# Reading a nanobody interface with FKBP1A

FKBP1A is a peptidyl-prolyl cis-trans isomerase, well known for binding the drugs FK506 and rapamycin. The site considered here is a hydrophobic pocket lined with aromatic rings and bordered by loops and charged side chains.

Target sequence: MGVQVETISPGDGRTFPKRGQTCVVHYTGMLEDGKKFDSSRDRNKPFKFMLGKQEVIRGWEEGVAQMSVGQRAKLTISPDYAYGATGHPGIIPPHATLVFDVELLKLE

Starting nanobody: QLQLVESGGGLVQAGGSMRLSCAASRNVTGYIRGWHRQAPGKQRELVAKIYLDILYYADSVKGRFTISRDNTKNTVYLQMNSLKVEDTAVYYCAAQEIVMTPAYWGQGTQVTVSS

Here is the predicted structure of the unmutated complex.
């Protein structure tokens, strides 16, 4: 259980996020059946979070840390690394496996 | 930072109506926005939320409460009709990007429904 990272497009293979760095990403989040529930690309605004501060779901903390700058990857995240038994009513069902298409644009 | 400011609470007689507002300090169009409430001695509970065009209501308020938004004012509203004494609570506005673990919360506004 956890997060599986599958490369869609490679990054530089050497510049990886460290704890305390801000990751700048684009993402699209989907349910396991492919239904989109969120996308930073639809807002035309990259999303930023600081690695290691538990600002995002655990699947992102562990998954994005494995990505190098420029990489685009598919993150498959088990419920216990996402929203668990609670989900987000109306949006994410209980016990949902989530799929994210994440692109690590840069570190700051 | 994101600040949320609730307004519109107060005292109302049972059967009456009240509208709550929650103004955000910046653009929150892509956020999950919603209302929670906490009655004395109870845990905070989700009342209603809006995300894009998706609406959700707790069973206890369906048909009586309506959530809406005005993104040009960064504001979300809760229209509460046919109020009951059991709707008495502190109502909190929340906003959260779906991937973020912590939500932003307002200070809360008291709604008191008298019989």
């Amino acid at each position: 259980m956890g997060v599986q990272v599958e490369t869609i497009s490679p990054g530089d293979g050497r510049t990886f996020p460290k704890r305390g760095q801000t990751c700048v990403v684009h993402y699209t989040g989907m349910l396991e059946d492919g239904k989109k529930f969120d996308s930073s690309r639809d807002r035309n605004k990259p999303f930023k979070f600081m690695l290691g501060k538990q600002e995002v779901i655990r699947g992102w903390e562990e998954g994005v840390a494995q990505m190098s700058v420029g990489q685009r990857a598919k993150l498959t995240i088990s419920p216990d690394y996402a929203y668990g038994a609670t989900g987000h009513p109306g949006i994410i069902p209980p016990h949902a496996t989530l799929v994210f298409d994440v692109e690590l644009l840069k570190l700051e | 930072q994101l600040q949320l400011v609730e307004s519109g609470g107060g005292l109302v007689q049972a059967g009456g109506s009240m509208r709550l507002s929650c103004a955000a300090s910046r653009n929150v169009t892509g956020y999950i926005r919603g209302w929670h409430r906490q009655a004395p001695g109870k845990q905070r509970e989700l009342v209603a939320k809006i995300y894009l065009d998706i609406l959700y209501y707790a069973d206890s308020v369906k048909g009586r409460f309506t959530i809406s938004r005005d993104n040009t004012k960064n504001t979300v509203y809760l229209q509460m009709n046919s109020l009951k004494v059991e709707d008495t609570a502190v109502y909190y506005c929340a906003a959260q990007e779906i991937v973020m673990t912590p939500a932003y919360w307002g200070q809360g506004t008291q709604v008191t429904v008298s019989s």

All structures and binding effects here come from computation, not measurement. Numbering is sequential along each chain and follows no antibody scheme. Residues marked "target" belong to FKBP1A, and all others to the nanobody. Each trial is compared with the parent sequence, the best design so far, and its mutations carry forward only where stated.

## The pocket and its rim

Trial 1 is K49->W/Y56->V/V99->F. In CDR2, K49 hydrogen-bonds to target H88 and P89, and Y56 rests on target P89. In CDR3, V99 sits among target Y27, F47, W60 and F100. Would this variant be preferred over the parent sequence?

Result: No, the parent is predicted to bind better. The pose shifts, and F99 leaves the deep pocket for target F37, D38, H88 and I91, losing its backbone hydrogen bond with target I57. Added bulk may be responsible.

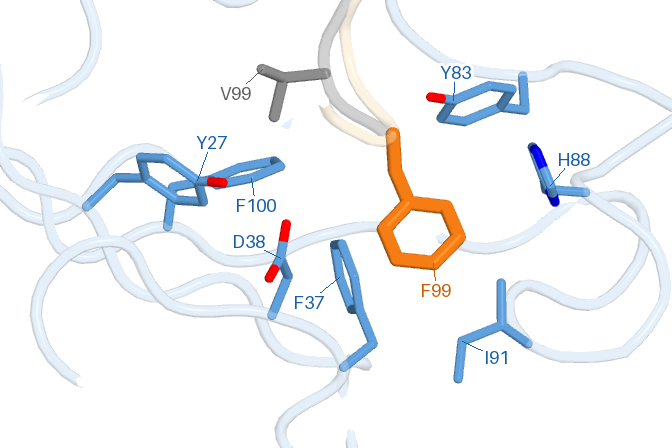
V99->F near target F37, D38, H88 and I91, with the old side chain gray, the new one orange and target residues blue. The close-ups each come from a single predicted structure, whose polar contacts are dashed; the text goes by what most predictions agree on, which may be fewer bonds.

Trial 2 is G30->A/E97->D. G30, in CDR1, grazes target R43, while E97 lies against target F47. If this variant were made, would it lose grip?

Result: Yes, its grip is expected to loosen. A30 meets target R43, and D97 still touches target F47 but lies near target D38, suggesting repulsion between negative charges.

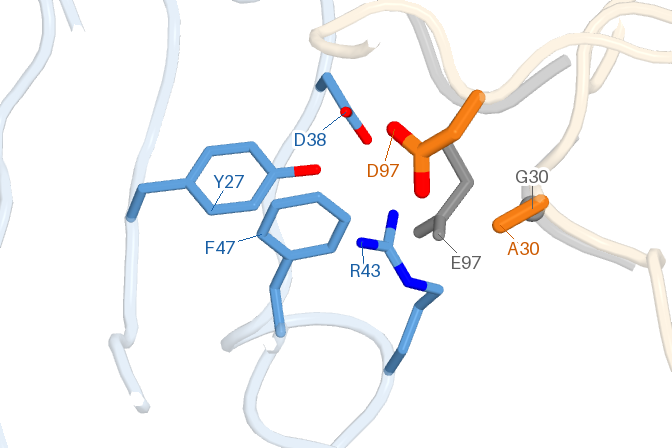
G30->A/E97->D beside target D38, R43 and F47.

Trial 3 is K49->T/I98->V. K49 holds the loop at target H88 and P89, and I98 contacts target F37, D38, I91 and I92. Is this variant worth pursuing for binding?

Result: No, predicted binding is far worse. No reliable pose emerges, so contacts cannot explain the loss, though both side chains have less reach.

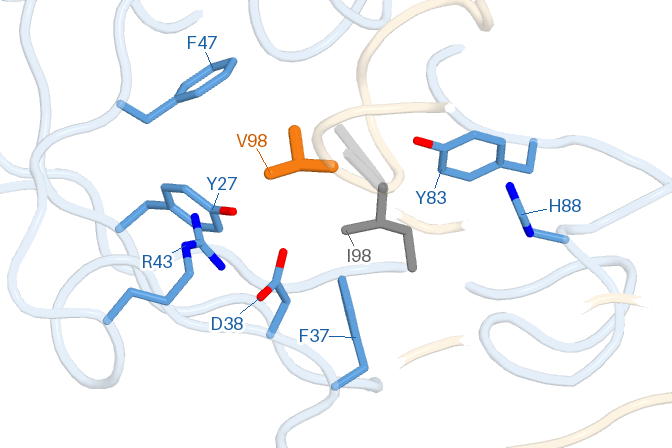
I98->V near target F37, D38 and Y83.

## CDR2 and the bordering loops

Trial 4 is K49->R/Y51->L. K49 hydrogen-bonds to target H88 and P89, and Y51 to target D38 and the backbone of target F37. Would this variant be preferred for engaging the target?

Result: No, the parent is predicted to bind far better. The variant cannot be placed with confidence, so keeping a positive charge at 49 appears insufficient in this pairing.

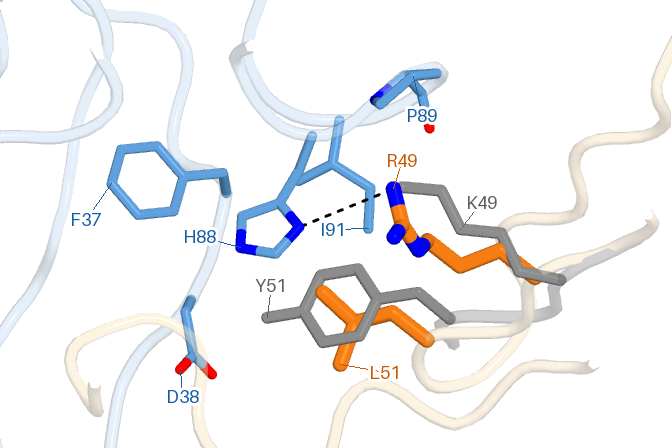
K49->R/Y51->L with target F37, D38, H88 and P89.

Trial 5 is Y51->K/T101->W. Y51 lies against target F37, D38 and I91, and T101 hydrogen-bonds to the backbone of target E55 and V56. Would this variant lose grip?

Result: Yes, its modelled grip loosens. K51 forms a salt bridge with target D38 but approaches target R43, whose like charge may offset the gain. W101 touches target V56 and Y83, and its share of the loss is unknown.

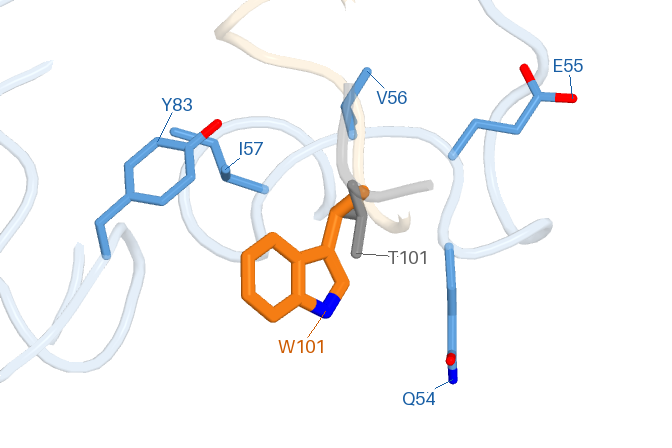
T101->W beside target E55, V56 and Y83.

Trial 6 is I32->L/K49->E. I32 contacts target H88 and I91, on the loop that K49 also holds. Is this variant worth pursuing?

Result: No, computed binding is far worse, with no dependable pose. Glutamate cannot donate hydrogen bonds as lysine does, which may release that loop.

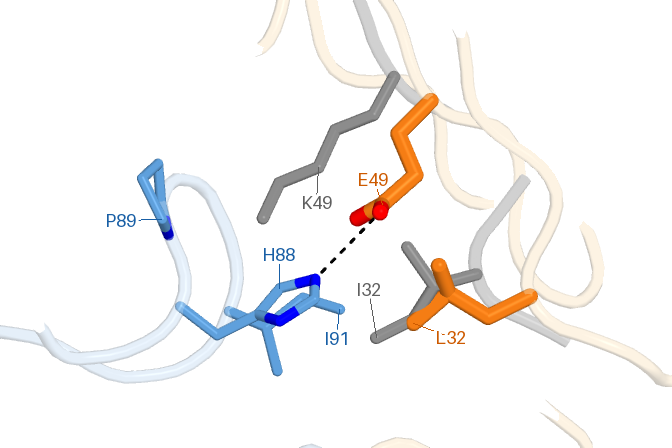
I32->L/K49->E near target H88, P89 and I91.

Trial 7 is Y51->M/Y56->V. Y51 covers target F37, D38 and I91, and Y56 leans on target P89. Would this variant be preferred over the parent sequence?

Result: No, the parent is expected to bind far better. The variant's placement is uncertain; losing both rings may remove too much packing surface.

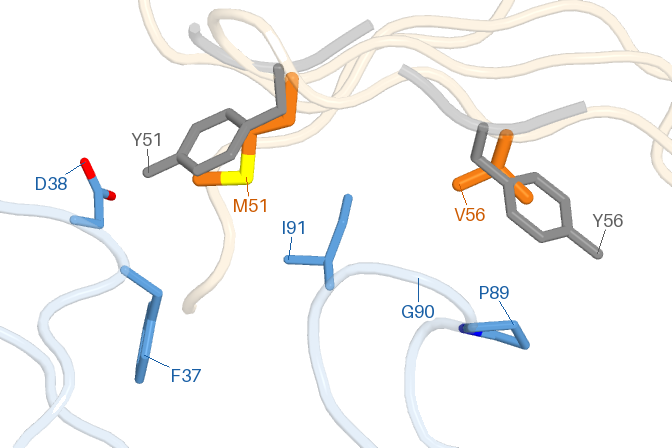
Y51->M/Y56->V with target F37, D38, P89 and I91.

Trial 8 is I32->L/Q96->S/T101->A. I32 touches target H88 and I91, Q96 brushes target H88, and T101 hydrogen-bonds to target E55 and V56. Would this variant lose grip?

Result: Yes, its predicted grip loosens. L32 keeps the same partners, but the pose shifts, S96 has no stable contact, and A101 only skims target E55 and Y83. Lost hydrogen bonding at 101 plausibly contributes.

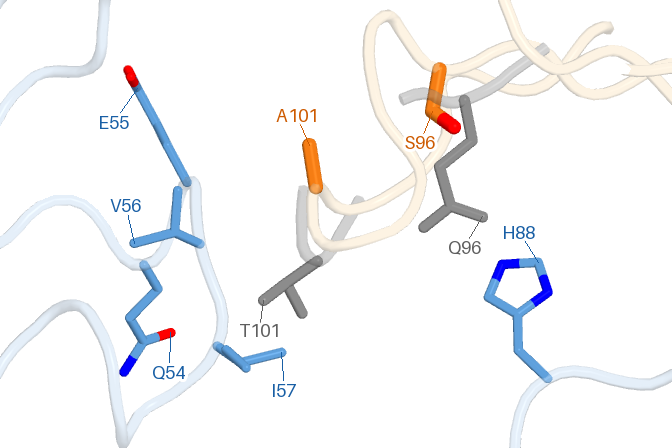
Q96->S/T101->A near target E55, V56 and H88.

## The aromatic pocket and its flanks

Trial 9 is Y51->F/V99->L. Y51 hydrogen-bonds to target F37 and D38, and V99 occupies the aromatic pocket. Is this variant worth pursuing for binding?

Result: Yes, it is predicted to bind better, and it becomes the parent sequence. L99 keeps valine's contacts and adds packing against target I57. F51 gives up hydrogen bonding but still touches target D38 and I91. Leucine probably fills the pocket more fully, although neither mutation is tested alone.

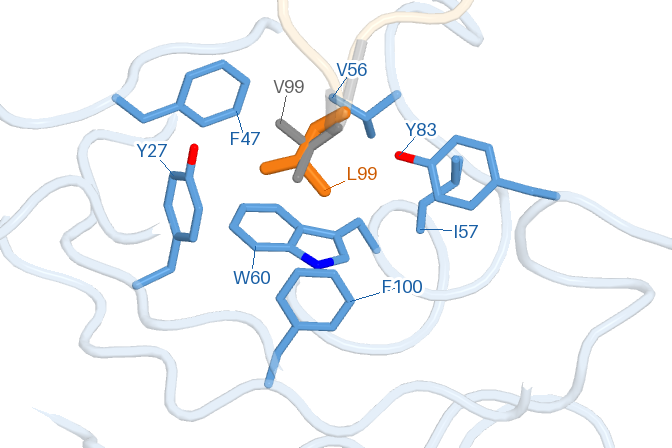
V99->L among target Y27, F47, I57, W60 and F100.

Trial 10 is K49->P/Y56->P. K49 hydrogen-bonds to target H88 and P89, and Y56 lies over target P89 and G90. Would this variant be preferred for engaging the target?

Result: No, the parent is predicted to bind far better, and the variant has no trustworthy pose. Proline lacks a backbone NH and may distort the nanobody's strands, besides removing the amine and aromatic ring.

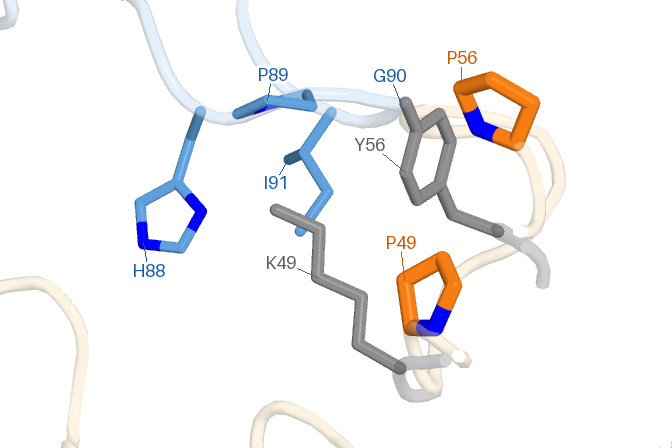
K49->P/Y56->P laid onto the parent's pose, near target H88, P89 and G90.

Trial 11 is I98->L/M100->K/P102->K. I98 contacts target F37, D38 and I92, M100 touches target F47 and E55, and P102 also meets target E55. Would this variant lose grip?

Result: No, its grip is expected to tighten, and all three mutations carry forward. L98 nestles against target F37, Y83, H88 and I91. K100 runs along target F47, F49 and V56, forms a salt bridge with target E55 and hydrogen-bonds to the backbone of target K48. A greasy stem with a charged tip seems to suit this edge. K102 makes no lasting contact, so the gain more likely comes from 98 or 100.

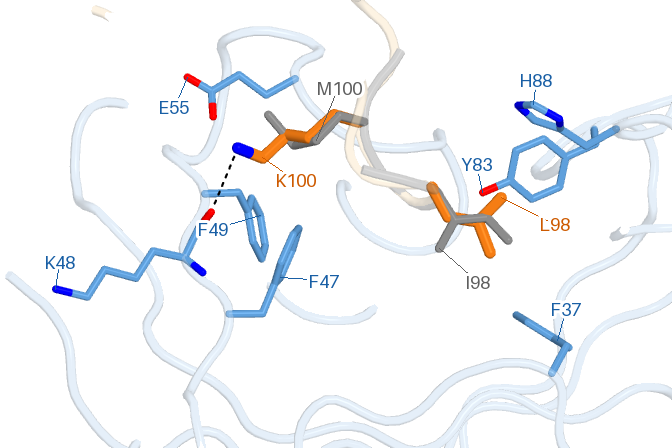
I98->L/M100->K with target F37, F47, K48, E55 and Y83.

Trial 12 is F51->L/L52->V/K100->R. F51 contacts target D38 and I91, L52 grazes target F37, D38 and R43, and K100 pairs with target E55. Is this variant worth pursuing?

Result: No, computed binding is worse. R100 keeps the salt bridge but loses target F49 and V56, L51 retains only target I91, and V52 has no regular partner. Thinner packing is the likely cost.

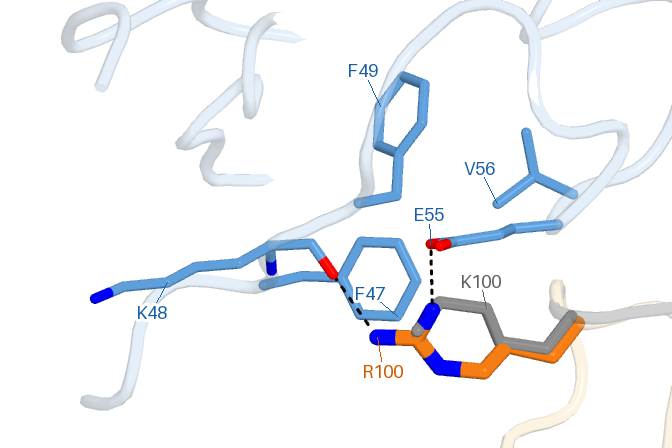
K100->R beside target F47, K48, F49 and E55.

Trial 13 is I54->N/Q96->H/L99->M. I54 rests on target G90 and I91, Q96 brushes target H88, and L99 fills the pocket. Would this variant be preferred over the parent sequence?

Result: No, the parent is predicted to bind better. M99 keeps leucine's partners and H96 hydrogen-bonds to target H88, but N54 hardly reaches target G90. Lost hydrophobic contact at 54, or methionine's flexibility, could explain it.

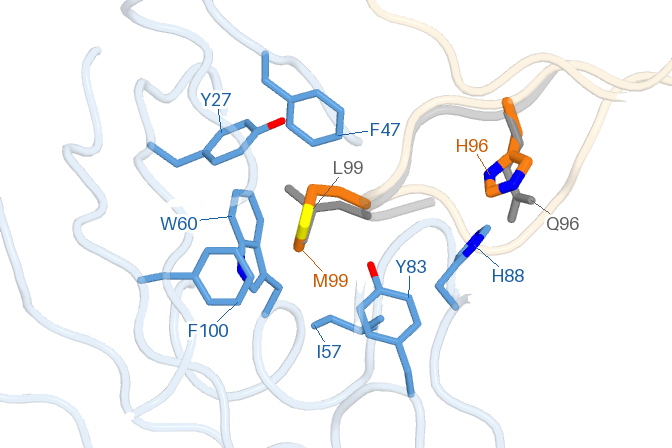
Q96->H/L99->M with target Y27, W60, H88 and F100.

Trial 14 is E97->I/L99->F. E97 touches target F47, and L99 contacts target Y27, F47, I57, W60 and F100. If made, would this variant lose grip?

Result: Yes, its modelled grip loosens greatly. Both positions keep their partners and F99 adds target V56, but L98 loses target I91 and K100 its hydrogen bond to target K48. The larger ring may nudge its neighbours out of place.

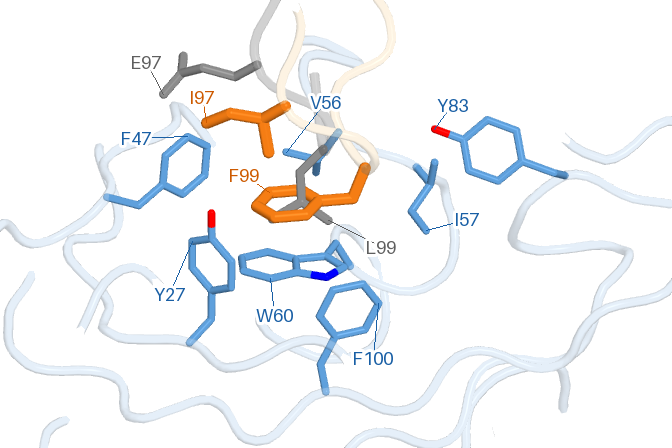
E97->I/L99->F among target F47, V56, I57 and W60.

Trial 15 is E97->R/L99->Y. E97 borders target F47, beside the pocket holding L99. Is this variant worth pursuing for binding?

Result: No, predicted binding is far worse. Y99 hydrogen-bonds to target D38, but R97 approaches the positive target R43, and L98 loses target H88 and I91 and its backbone bond to target Y83. Crowding and repulsion may both contribute.

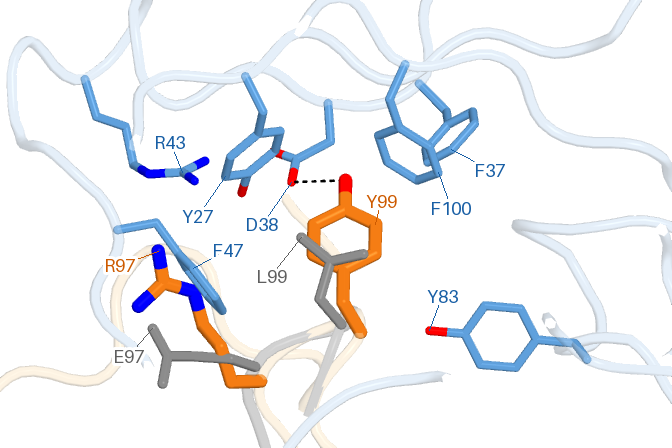
E97->R/L99->Y near target D38, R43, F47 and Y83.

Trial 16 is L52->F/L98->K/T101->M. L52 skims target F37, D38 and R43, L98 contacts target F37, Y83, H88 and I91, and T101 hydrogen-bonds to target Q54 and E55. Would this variant be preferred?

Result: No, the parent is expected to bind far better. No convincing pose is found, though a charge in the largely hydrophobic niche around 98 is a plausible cause.

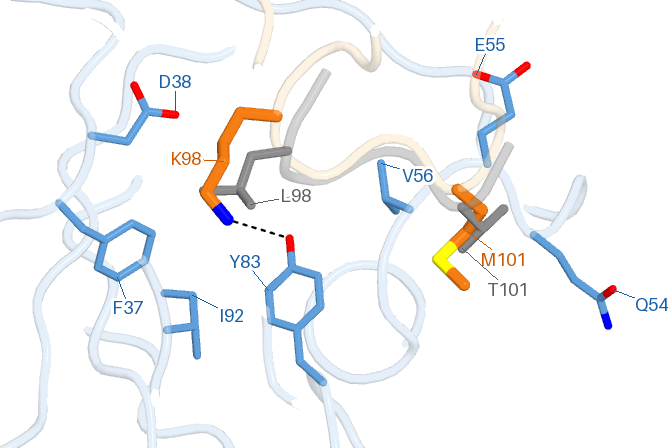
L98->K/T101->M with target F37, Q54, E55 and Y83.

Trial 17 is E97->L/L99->D. E97 lies on target F47, and L99 reaches target W60 and F100. Would this variant lose grip?

Result: Yes, its predicted grip loosens sharply, and its pose is unresolved. Burying a carboxylate among aromatic rings would probably cost too much in lost hydration.

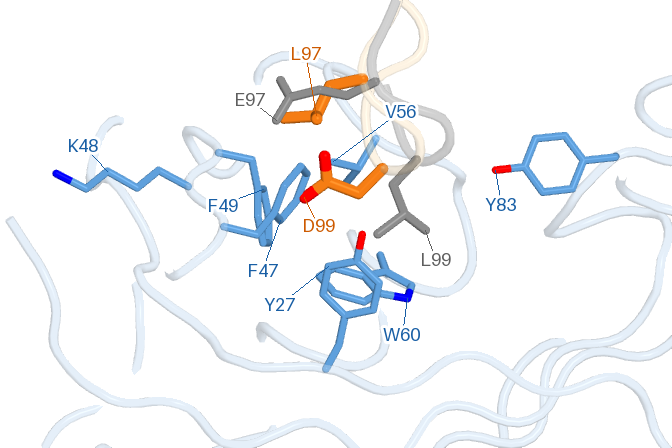
E97->L/L99->D laid onto the parent's pose, near target Y27, F47 and W60.

Trial 18 is Y56->T/L99->F. Y56 rests on target P89, and L99 sits in the pocket. Is this variant worth pursuing?

Result: No, computed binding is far worse. T56 only grazes target P89 and G90, while F99 gains target F37 but stops packing against target F47 and I57. This again suggests that a ring fits poorly at 99, though the smaller residue at 56 may matter too.

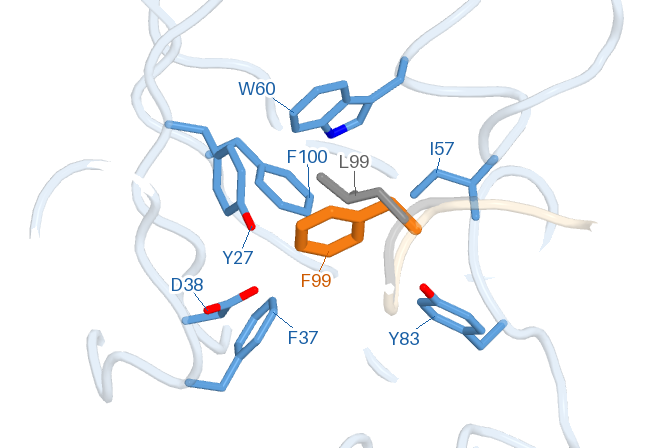
L99->F among target Y27, F37, W60 and F100.

## CDR1 and the rim

Trial 19 is G30->D/I32->V. G30 lightly touches target R43, and I32 contacts target H88 and I91. Would this variant be preferred over the parent sequence?

Result: Yes, it is predicted to bind better, and both mutations are kept. D30 forms salt bridges with target R43 and K45, V32 keeps isoleucine's partners, and Q96 gains a hydrogen bond to target H88. Charge pairing is a likely reason, but the mutations are not separated.

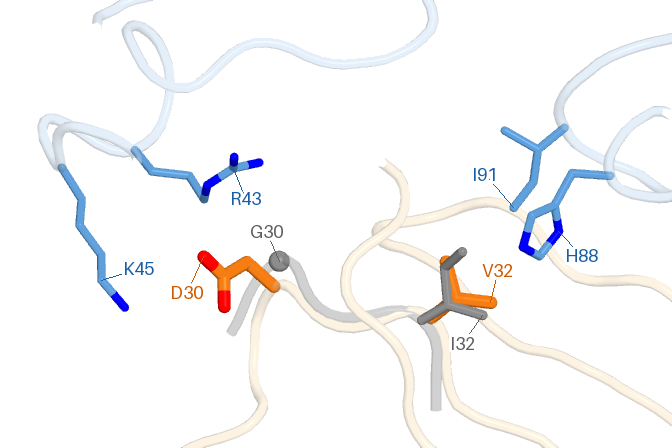
G30->D/I32->V beside target R43, K45, H88 and I91.

## The whole interface

The best design comes from trial 19 and is predicted to bind far better than the start, with a confidently modelled interface. It carries G30->D/I32->V/Y51->F/I98->L/V99->L/M100->K/P102->K.

Final sequence: QLQLVESGGGLVQAGGSMRLSCAASRNVTDYVRGWHRQAPGKQRELVAKIFLDILYYADSVKGRFTISRDNTKNTVYLQMNSLKVEDTAVYYCAAQELLKTKAYWGQGTQVTVSS

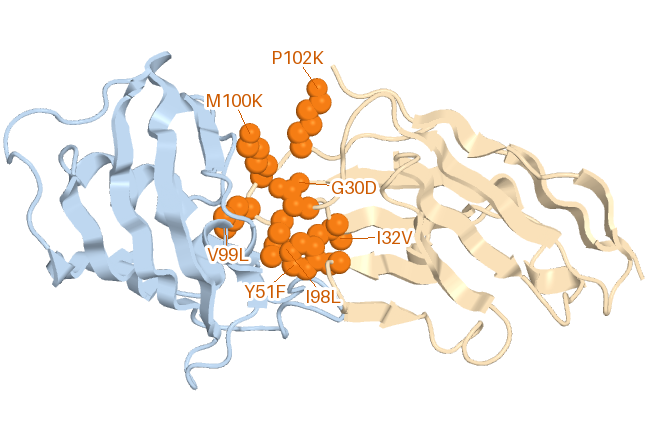
The final complex, with the target pale blue, the nanobody pale orange and side chains that differ from the start as orange spheres.

Because mutations always come in groups, preferences at single positions are inferences. The predictions favor an aliphatic CDR3 core, with leucine at 99 in the aromatic pocket and leucine at 98 beside it. Backbone hydrogen bonds from 98, 99 and 101 fasten this stretch to target Y83, I57 and E55, respectively.

Around that core, they favor lysine at 100 facing target E55, threonine at 101, aspartate at 30 facing target R43 and K45, and an aromatic ring at 51. Against the target loop from H88 to I91, they favor lysine at 49, tyrosine at 56, glutamine at 96 and a small branched side chain at 32.

They disfavor aromatic rings at 99, charges at 98 or 99, like charges near target D38 or R43, and trimming the side chains that cover the rim. Every variant that replaces K49 or Y56 is predicted to bind worse.